Interviewer: What is the target?

Designer: It is UPF0235 protein COA94_00010 from a Rickettsiales bacterium, or possibly one domain of it. The binder is a nanobody, numbered sequentially along its chain. All structures and outcomes here are computed predictions, not measurements.

Interviewer: The target sequence is: MPKIALKVKAGARQNSINGIIEIDNKPYLKLSIKSSPEKGKANKMIIDFLAKEWGMRKSDLTIISGKTSQYKILHIKEP

The starting nanobody is: QVQLQESGGGLVQAGGSLRLSCAASGRTDGLIIMGWFRQAPGKEREFVTAINWLLGTTNYADSVKGRFTISRDNAKNTAYLQMNSLKPEDTAVYYCAGDRGVRSSLSPDAAYWGQGTQVTVSS

Co-folded model of the target and the binder:
């Protein structure tokens, strides 16, 4: 199942996808998330935001690494 | 609002090579997947290739596997299609396409399309 890397800026004024950057030849999806950096709130908002953005169920998206870090790994269950 | 612009088309002899470019501009931040379709005269538009560089996946139509290579330069928001060992059957208008989301490939209902570039392969 596919996994993607995220680079997350918490405490933003709006949720948005801000593009893709490469770090050591690995692509990261840049996100701005309104929620405070508190782990549970930001991570839930990331899931809610991306599920809506991609037309997927929330249960198809799981943060599997970096739950307390701006650098996270998201597992994606393809429809 | 994403604008896609193809370039690099032209006339080439069979066995030759061309490299197509597709530059994306506008609100490209959510543009994760890019690729090409092609349409020959009197035929339906057909899928050629796509890259989802966030997932690290590439997909190719069977007719082009081993001859065509898709890549993307994220800093330039540009996808490239290297076409080698070209055949007269590759003659078509090549359309760049793009979409948001994490799909592994593109469908004919992709959200964004370029205007097309002609590739003509003579024998």
């Amino acid at each position: 199942m596919p996994k993607i890397a995220l680079k997350v800026k918490a405490g933003a004024r709006q949720n948005s996808i801000n593009g893709i950057i490469e770090i050591d030849n690995k692509p990261y999806l840049k996100l701005s998330i309104k929620s405070s950096p508190e782990k549970g709130k930001a991570n839930k908002m990331i899931i809610d935001f991306l599920a809506k953005e991609w037309g997927m169920r929330k249960s198809d998206l799981t943060i599997i690494s970096g739950k307390t870090s701006q650098y996270k790994i998201l597992h994606i269950k393809e429809p | 609002q994403v604008q896609l612009q193809e370039s690099g088309g032209g006339l080439v002899q069979a066995g030759g090579s061309l490299r197509l470019s597709c530059a994306a501009s506008g609100r490209t931040d959510g543009l994760i997947i890019m690729g090409w379709f092609r349409q020959a005269p009197g035929k339906e538009r057909e899928f050629v290739t796509a890259i989802n560089w966030l997932l690290g996946t590439t997909n190719y139509a069977d007719s082009v596997k081993g001859r065509f290579t898709i890549s993307r330069d994220n800093a330039k928001n540009t996808a490239y299609l290297q076409m080698n060992s070209l055949k007269p059957e590759d003659t078509a208008v090549y359309y760049c396409a793009g979409d948001r989301g994490v799909r592994s490939s593109l469908s004919p209902d992709a959200a964004y399309w370029g205007q097309g570039t002609q590739v003509t392969v003579s024998s």

Where do they meet?

Designer: Mostly on the target's strands. The binder's CDR2 residues W53, L54 and L55 cover a largely hydrophobic patch including target I4, I20, P27 and L29. D29 in CDR1 makes a backbone hydrogen bond with target G19, and V102 in CDR3 rests against target W54 and I76. Each candidate mutates the binder and is compared with the reference, the best design so far.

Interviewer: Would G30A, L54W and S104N together compromise the binder's hold?

Designer: Yes, the predicted hold is far weaker, with no reliable pose. G30 and S104 only graze the target in the reference, whereas L54 nestles among target I4, I20, P27 and L29. Tryptophan may crowd that spot, though the mutations aren't separated.

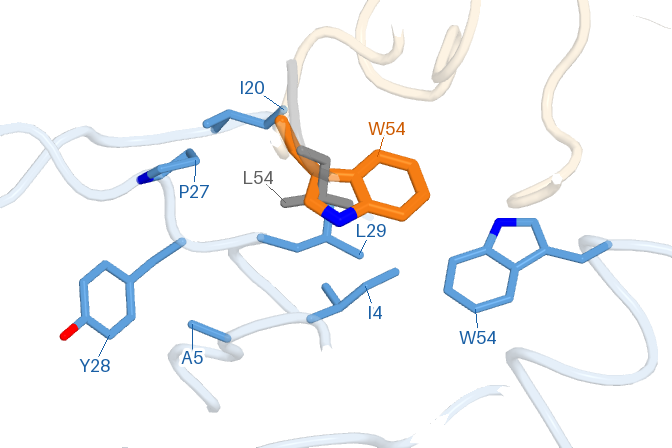
L54W near target I4, I20, P27 and L29, with the old side chain gray, the new one orange and target residues blue. Here and below, any dashes link polar atoms that lie close in one sampled model; the description keeps to bonds found in a majority of the models.

Interviewer: Should I worry that G56L might wreck binding?

Designer: No, it should enhance it. Glycine at this CDR2 position makes no lasting contact, while leucine reaches target P27, probably extending the hydrophobic interface. This becomes the reference.

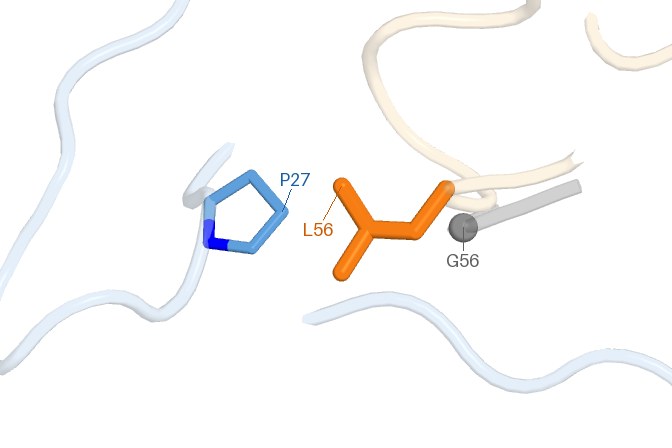
G56L beside target P27.

Interviewer: Would L56F with G101E hurt how the binder sticks?

Designer: Yes, it's predicted to hurt badly. Phenylalanine still meets target P27, and glutamate in CDR3 loses glycine's faint touch on target W54. Such small contact changes don't explain the drop.

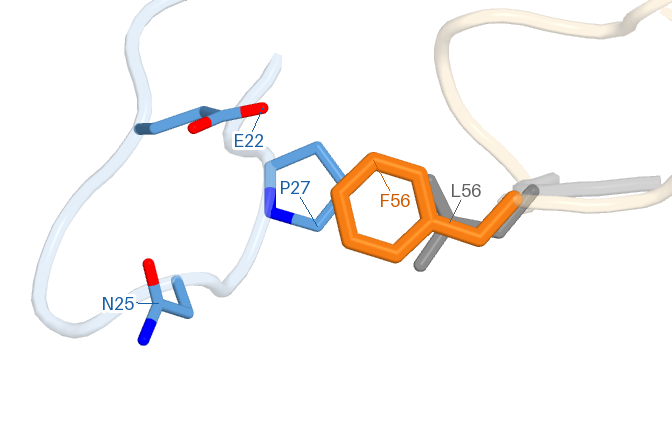
L56F with target E22, N25 and P27.

Interviewer: Would I32M be a gain or a loss?

Designer: Neither, by prediction. This CDR1 side chain moves from target W54 to I20 and L29, apparently trading one hydrophobic contact for another. The reference stands.

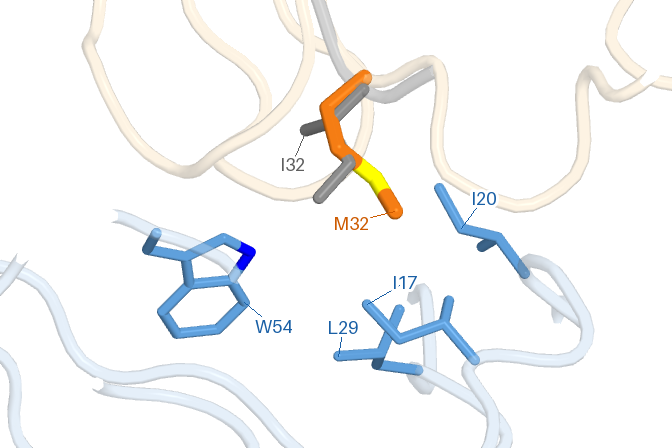
I32M among target I17, I20, L29 and W54.

Interviewer: Does the candidate with D29N and S104V bind more tightly than the reference?

Designer: No, predicted binding is essentially unchanged, so neither is kept. Asparagine still lies against target N18 and G19, suggesting the charge is dispensable, and valine skims target E78 just as serine does.

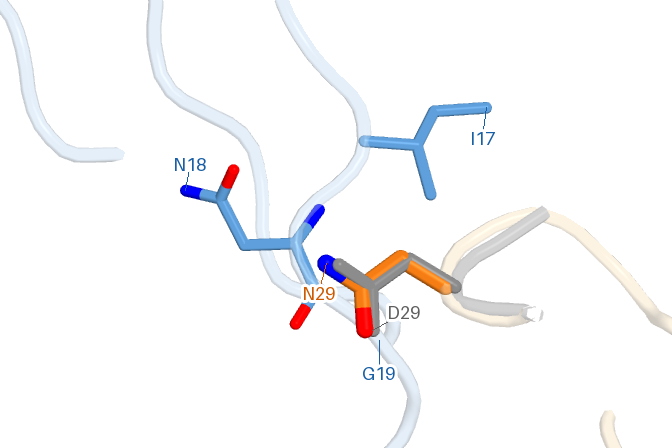
D29N beside target I17, N18 and G19.

Interviewer: Would L54T, L55Y and G101D loosen the binder's grip?

Designer: Yes, the predicted grip is far weaker, and no dependable pose emerges. Threonine offers the hydrophobic patch less than L54 does, tyrosine adds bulk where L55 meets target P2, and aspartate puts charge near target W54. Any could contribute.

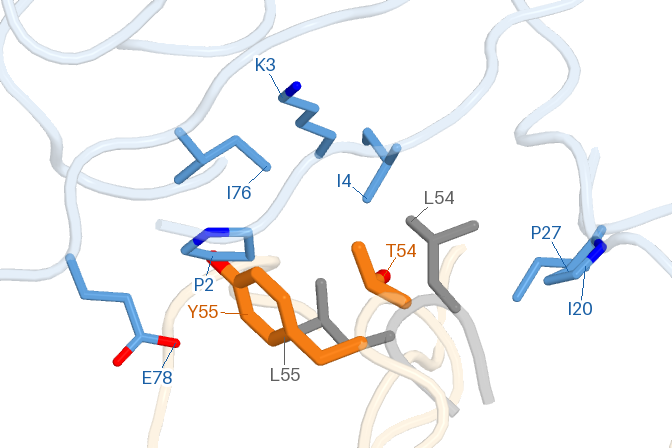
L54T and L55Y laid onto the reference pose, near target P2, I4, I20 and P27.

Interviewer: I'm worried I32T with V102I might spoil binding. Should I be?

Designer: No, binding is predicted to improve, and both are carried forward. T32 gives up the contact with target W54 and only brushes I20. I102 keeps target W54 and I76 and adds M56. Its extra carbon may fill that hydrophobic space better, but the credit can't be divided.

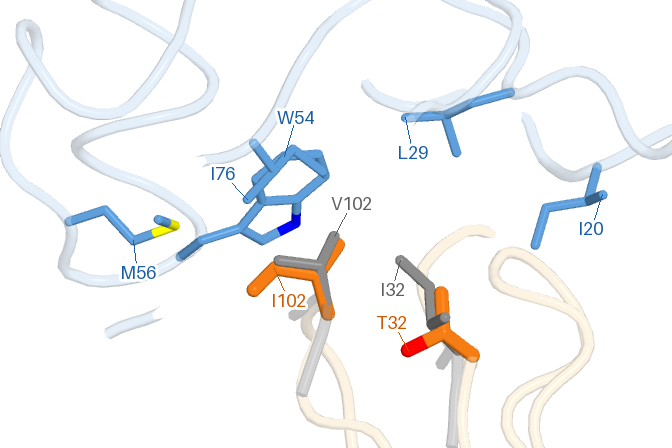
V102I and I32T with target I20, L29, W54, M56 and I76.

Interviewer: Would W53L with G101R hurt adhesion to the target?

Designer: Yes, it's predicted to hurt, so the reference stays. Tryptophan's solid contact with target I20 becomes a light touch on I20 and P27, while R101 only grazes target W54. Binder L55 gains target I4, and framework N74 switches its hydrogen bond from the target's I20 backbone to E22.

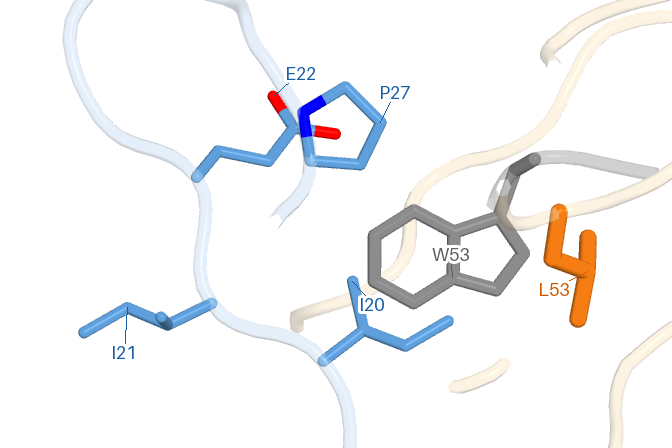
W53L near target I20, I21, E22 and P27.

Interviewer: Would W53L, G101R and S104G together be a gain or a loss?

Designer: A predicted gain, and all three enter the reference. L53 now sits firmly against target I20, as does N74. The L55 contact with I4 and the N74 bond to E22 appear again, while I102 loses target M56. Only S104G separates this from the previous candidate, so it makes the difference in this setting. Neither R101 nor G104 contacts the target steadily, so glycine may act by letting CDR3 settle differently.

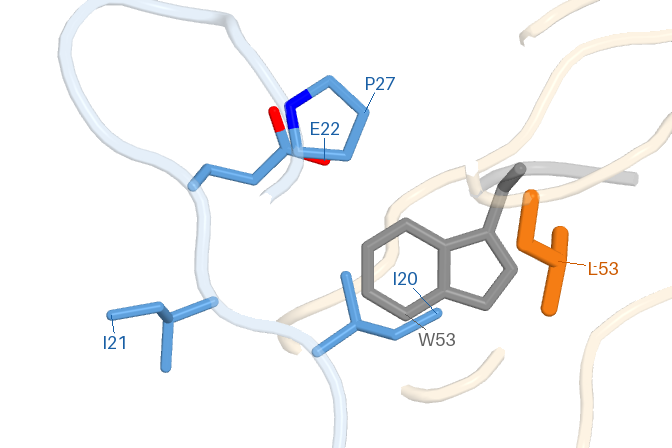
W53L with target I20, I21, E22 and P27.

Interviewer: Does the I102K candidate bind more tightly than the reference?

Designer: No, predicted binding is far weaker, with no trustworthy pose. Isoleucine lies against target W54 and I76, and lysine probably brings a charge that this greasy surface cannot accommodate.

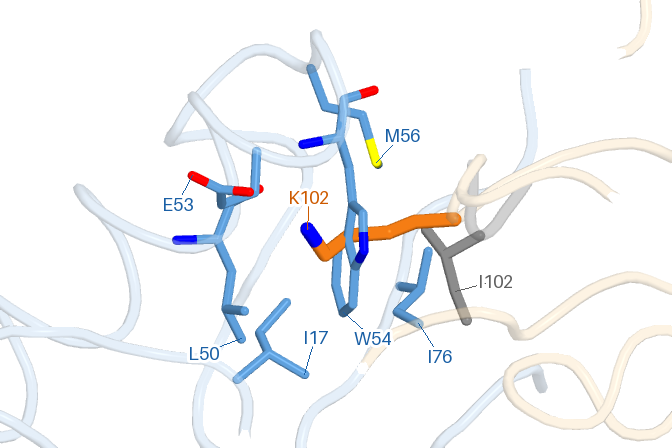
I102K laid onto the reference pose, near target W54, M56 and I76.

Interviewer: Would L54W with L55D compromise the hold?

Designer: Yes, severely, in the prediction, and the binder's placement becomes uncertain. In the reference, L54 meets target I4, I20 and L29, and L55 lies along P2, K3 and I4. Extra bulk at one and charge at the other could each disturb that fit.

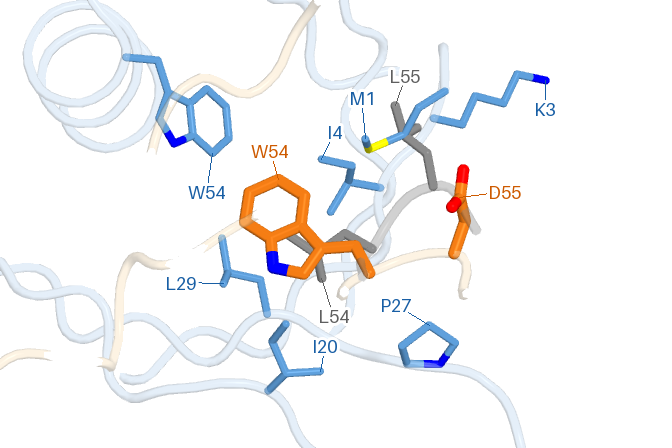
L54W and L55D near target K3, I4, I20 and L29.

Interviewer: Should I fear for binding with D29E, L54F and I102V?

Designer: Yes, it's predicted to worsen greatly. E29 stays against target N18 and G19 but lacks the backbone hydrogen bond. F54 and V102 keep their predecessors' partners, so the lost bond or a subtler misfit may be responsible.

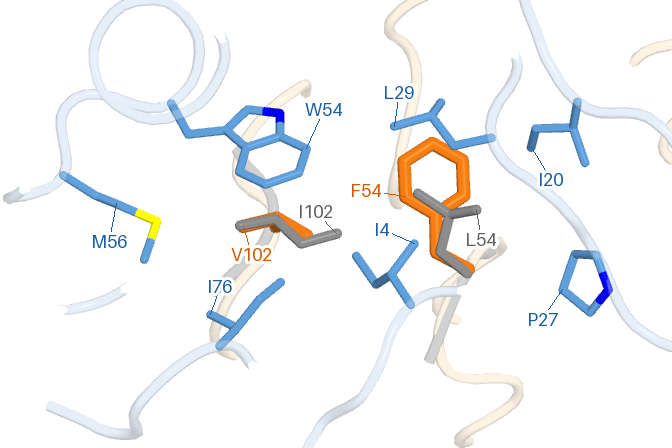
L54F and I102V with target I4, I20, L29, W54 and I76.

Interviewer: Would R103K hurt how the binder sticks?

Designer: Yes, it's predicted to hurt. Both CDR3 side chains lie against target M56, I76 and P79 and hydrogen bond to the K77 backbone, but only arginine forms a salt bridge with D60. Positive charge alone seems insufficient, and arginine's longer reach and broader tip probably matter.

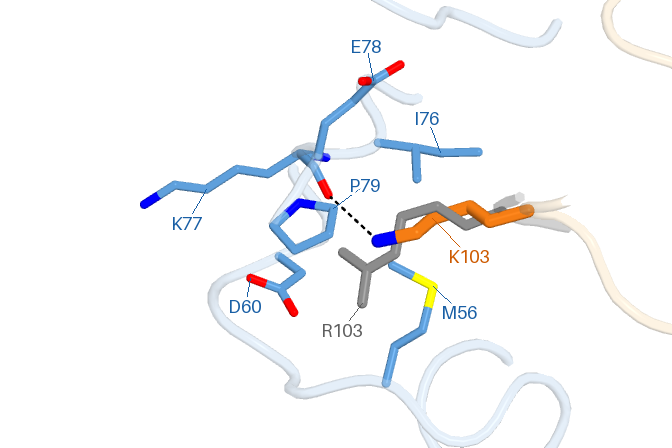
R103K among target M56, D60, I76, K77 and P79.

Interviewer: Would D29T, L31I and L56F be a gain or a loss?

Designer: A large predicted loss. T29 exchanges the backbone bond with target G19 for a hydrogen bond to the I17 backbone. Position 31 still grazes target I20, and F56 still meets P27. L56F has now appeared in two large losses, but never alone.

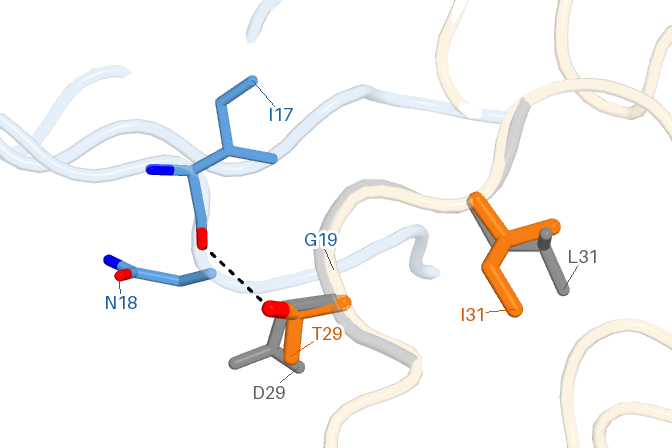
D29T and L31I near target I17, N18 and G19.

Interviewer: Does G30F with L53H bind more tightly than the reference?

Designer: No, predicted binding is much weaker. F30 gains contact with target I17 and G19, and H53 spreads from I20 to E22 and P27. But binder D29 loses its bond with G19, framework R72 its salt bridge with E22, and N74 its contact with I20. The new contacts seem to displace more useful ones.

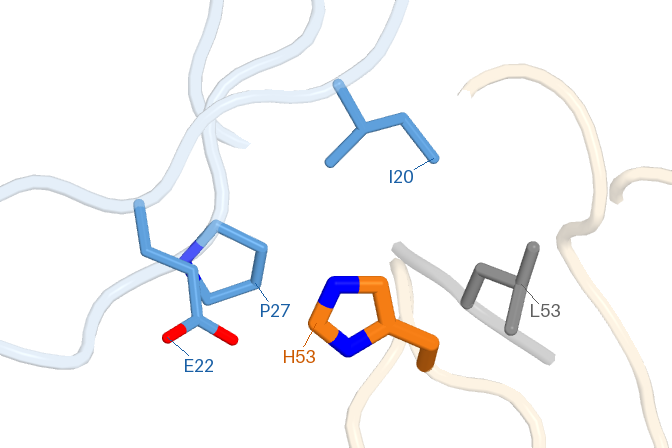
L53H beside target I20, E22 and P27.

Interviewer: Would D29N, L54W and L55W weaken the hold?

Designer: Yes, by a wide predicted margin. The binder's W54 adds target Y28, and W55 reaches target I76 and hydrogen bonds to the K3 backbone. However, N29 lacks the G19 bond, L53 and N74 lose I20, and L56 loses P27. The large rings may push their neighbours off the target.

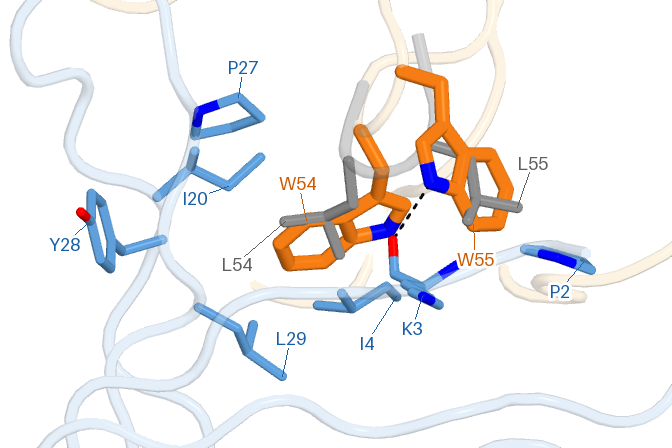
L54W and L55W with target P2, K3, I4, I20, Y28 and L29.

Interviewer: Might R100T, S107T and P108D wreck binding?

Designer: No, they seem to leave predicted binding alone. Position 100 only skims target W54 either way, and the other two CDR3 positions make no lasting contact. The reference stays.

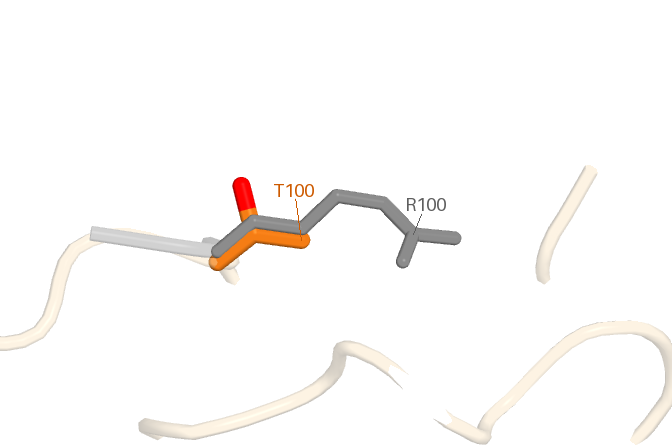
R100T, with no target residue close enough to be drawn.

Interviewer: Which design comes out best?

Designer: The one carrying I32T, W53L, G56L, G101R, V102I and S104G. It is predicted to bind far better than the start, with a confidently modelled interface.

Its sequence is: QVQLQESGGGLVQAGGSLRLSCAASGRTDGLTIMGWFRQAPGKEREFVTAINLLLLTTNYADSVKGRFTISRDNAKNTAYLQMNSLKPEDTAVYYCAGDRRIRGSLSPDAAYWGQGTQVTVSS

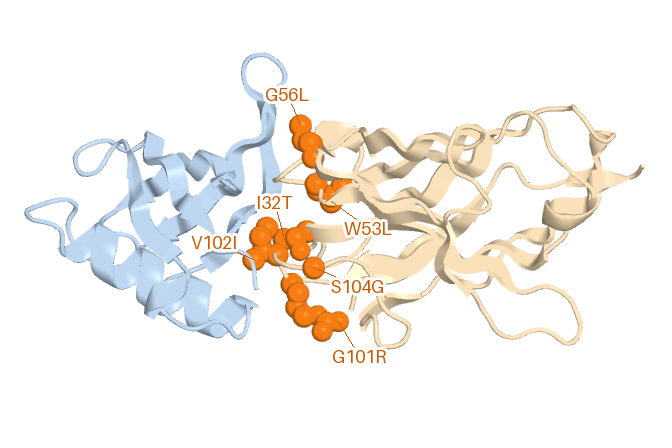
The final complex, with the target pale blue, the binder pale orange and side chains that differ from the start as orange spheres.

Interviewer: What does this target want from a binder?

Designer: The predictions favor leucines at binder positions 53 to 56, covering target P2, I4, I20, P27 and L29, with L53 paying off when glycine is added at 104. In CDR3, they favor a branched hydrophobic residue at 102 against target W54 and I76, and arginine at 103 to reach D60. Around these, the best design keeps D29's backbone bond to target G19 and pairs framework R72 and N74 with target E22.

The clearest things to avoid are lysine at 102 or 103. Aromatic replacements at 54 to 56 and acidic ones at 55 or 101 also look unfavorable, though they only appear alongside other mutations. Overall, the predictions favor a snug fit that preserves neighbouring contacts over larger side chains that simply touch more of the target.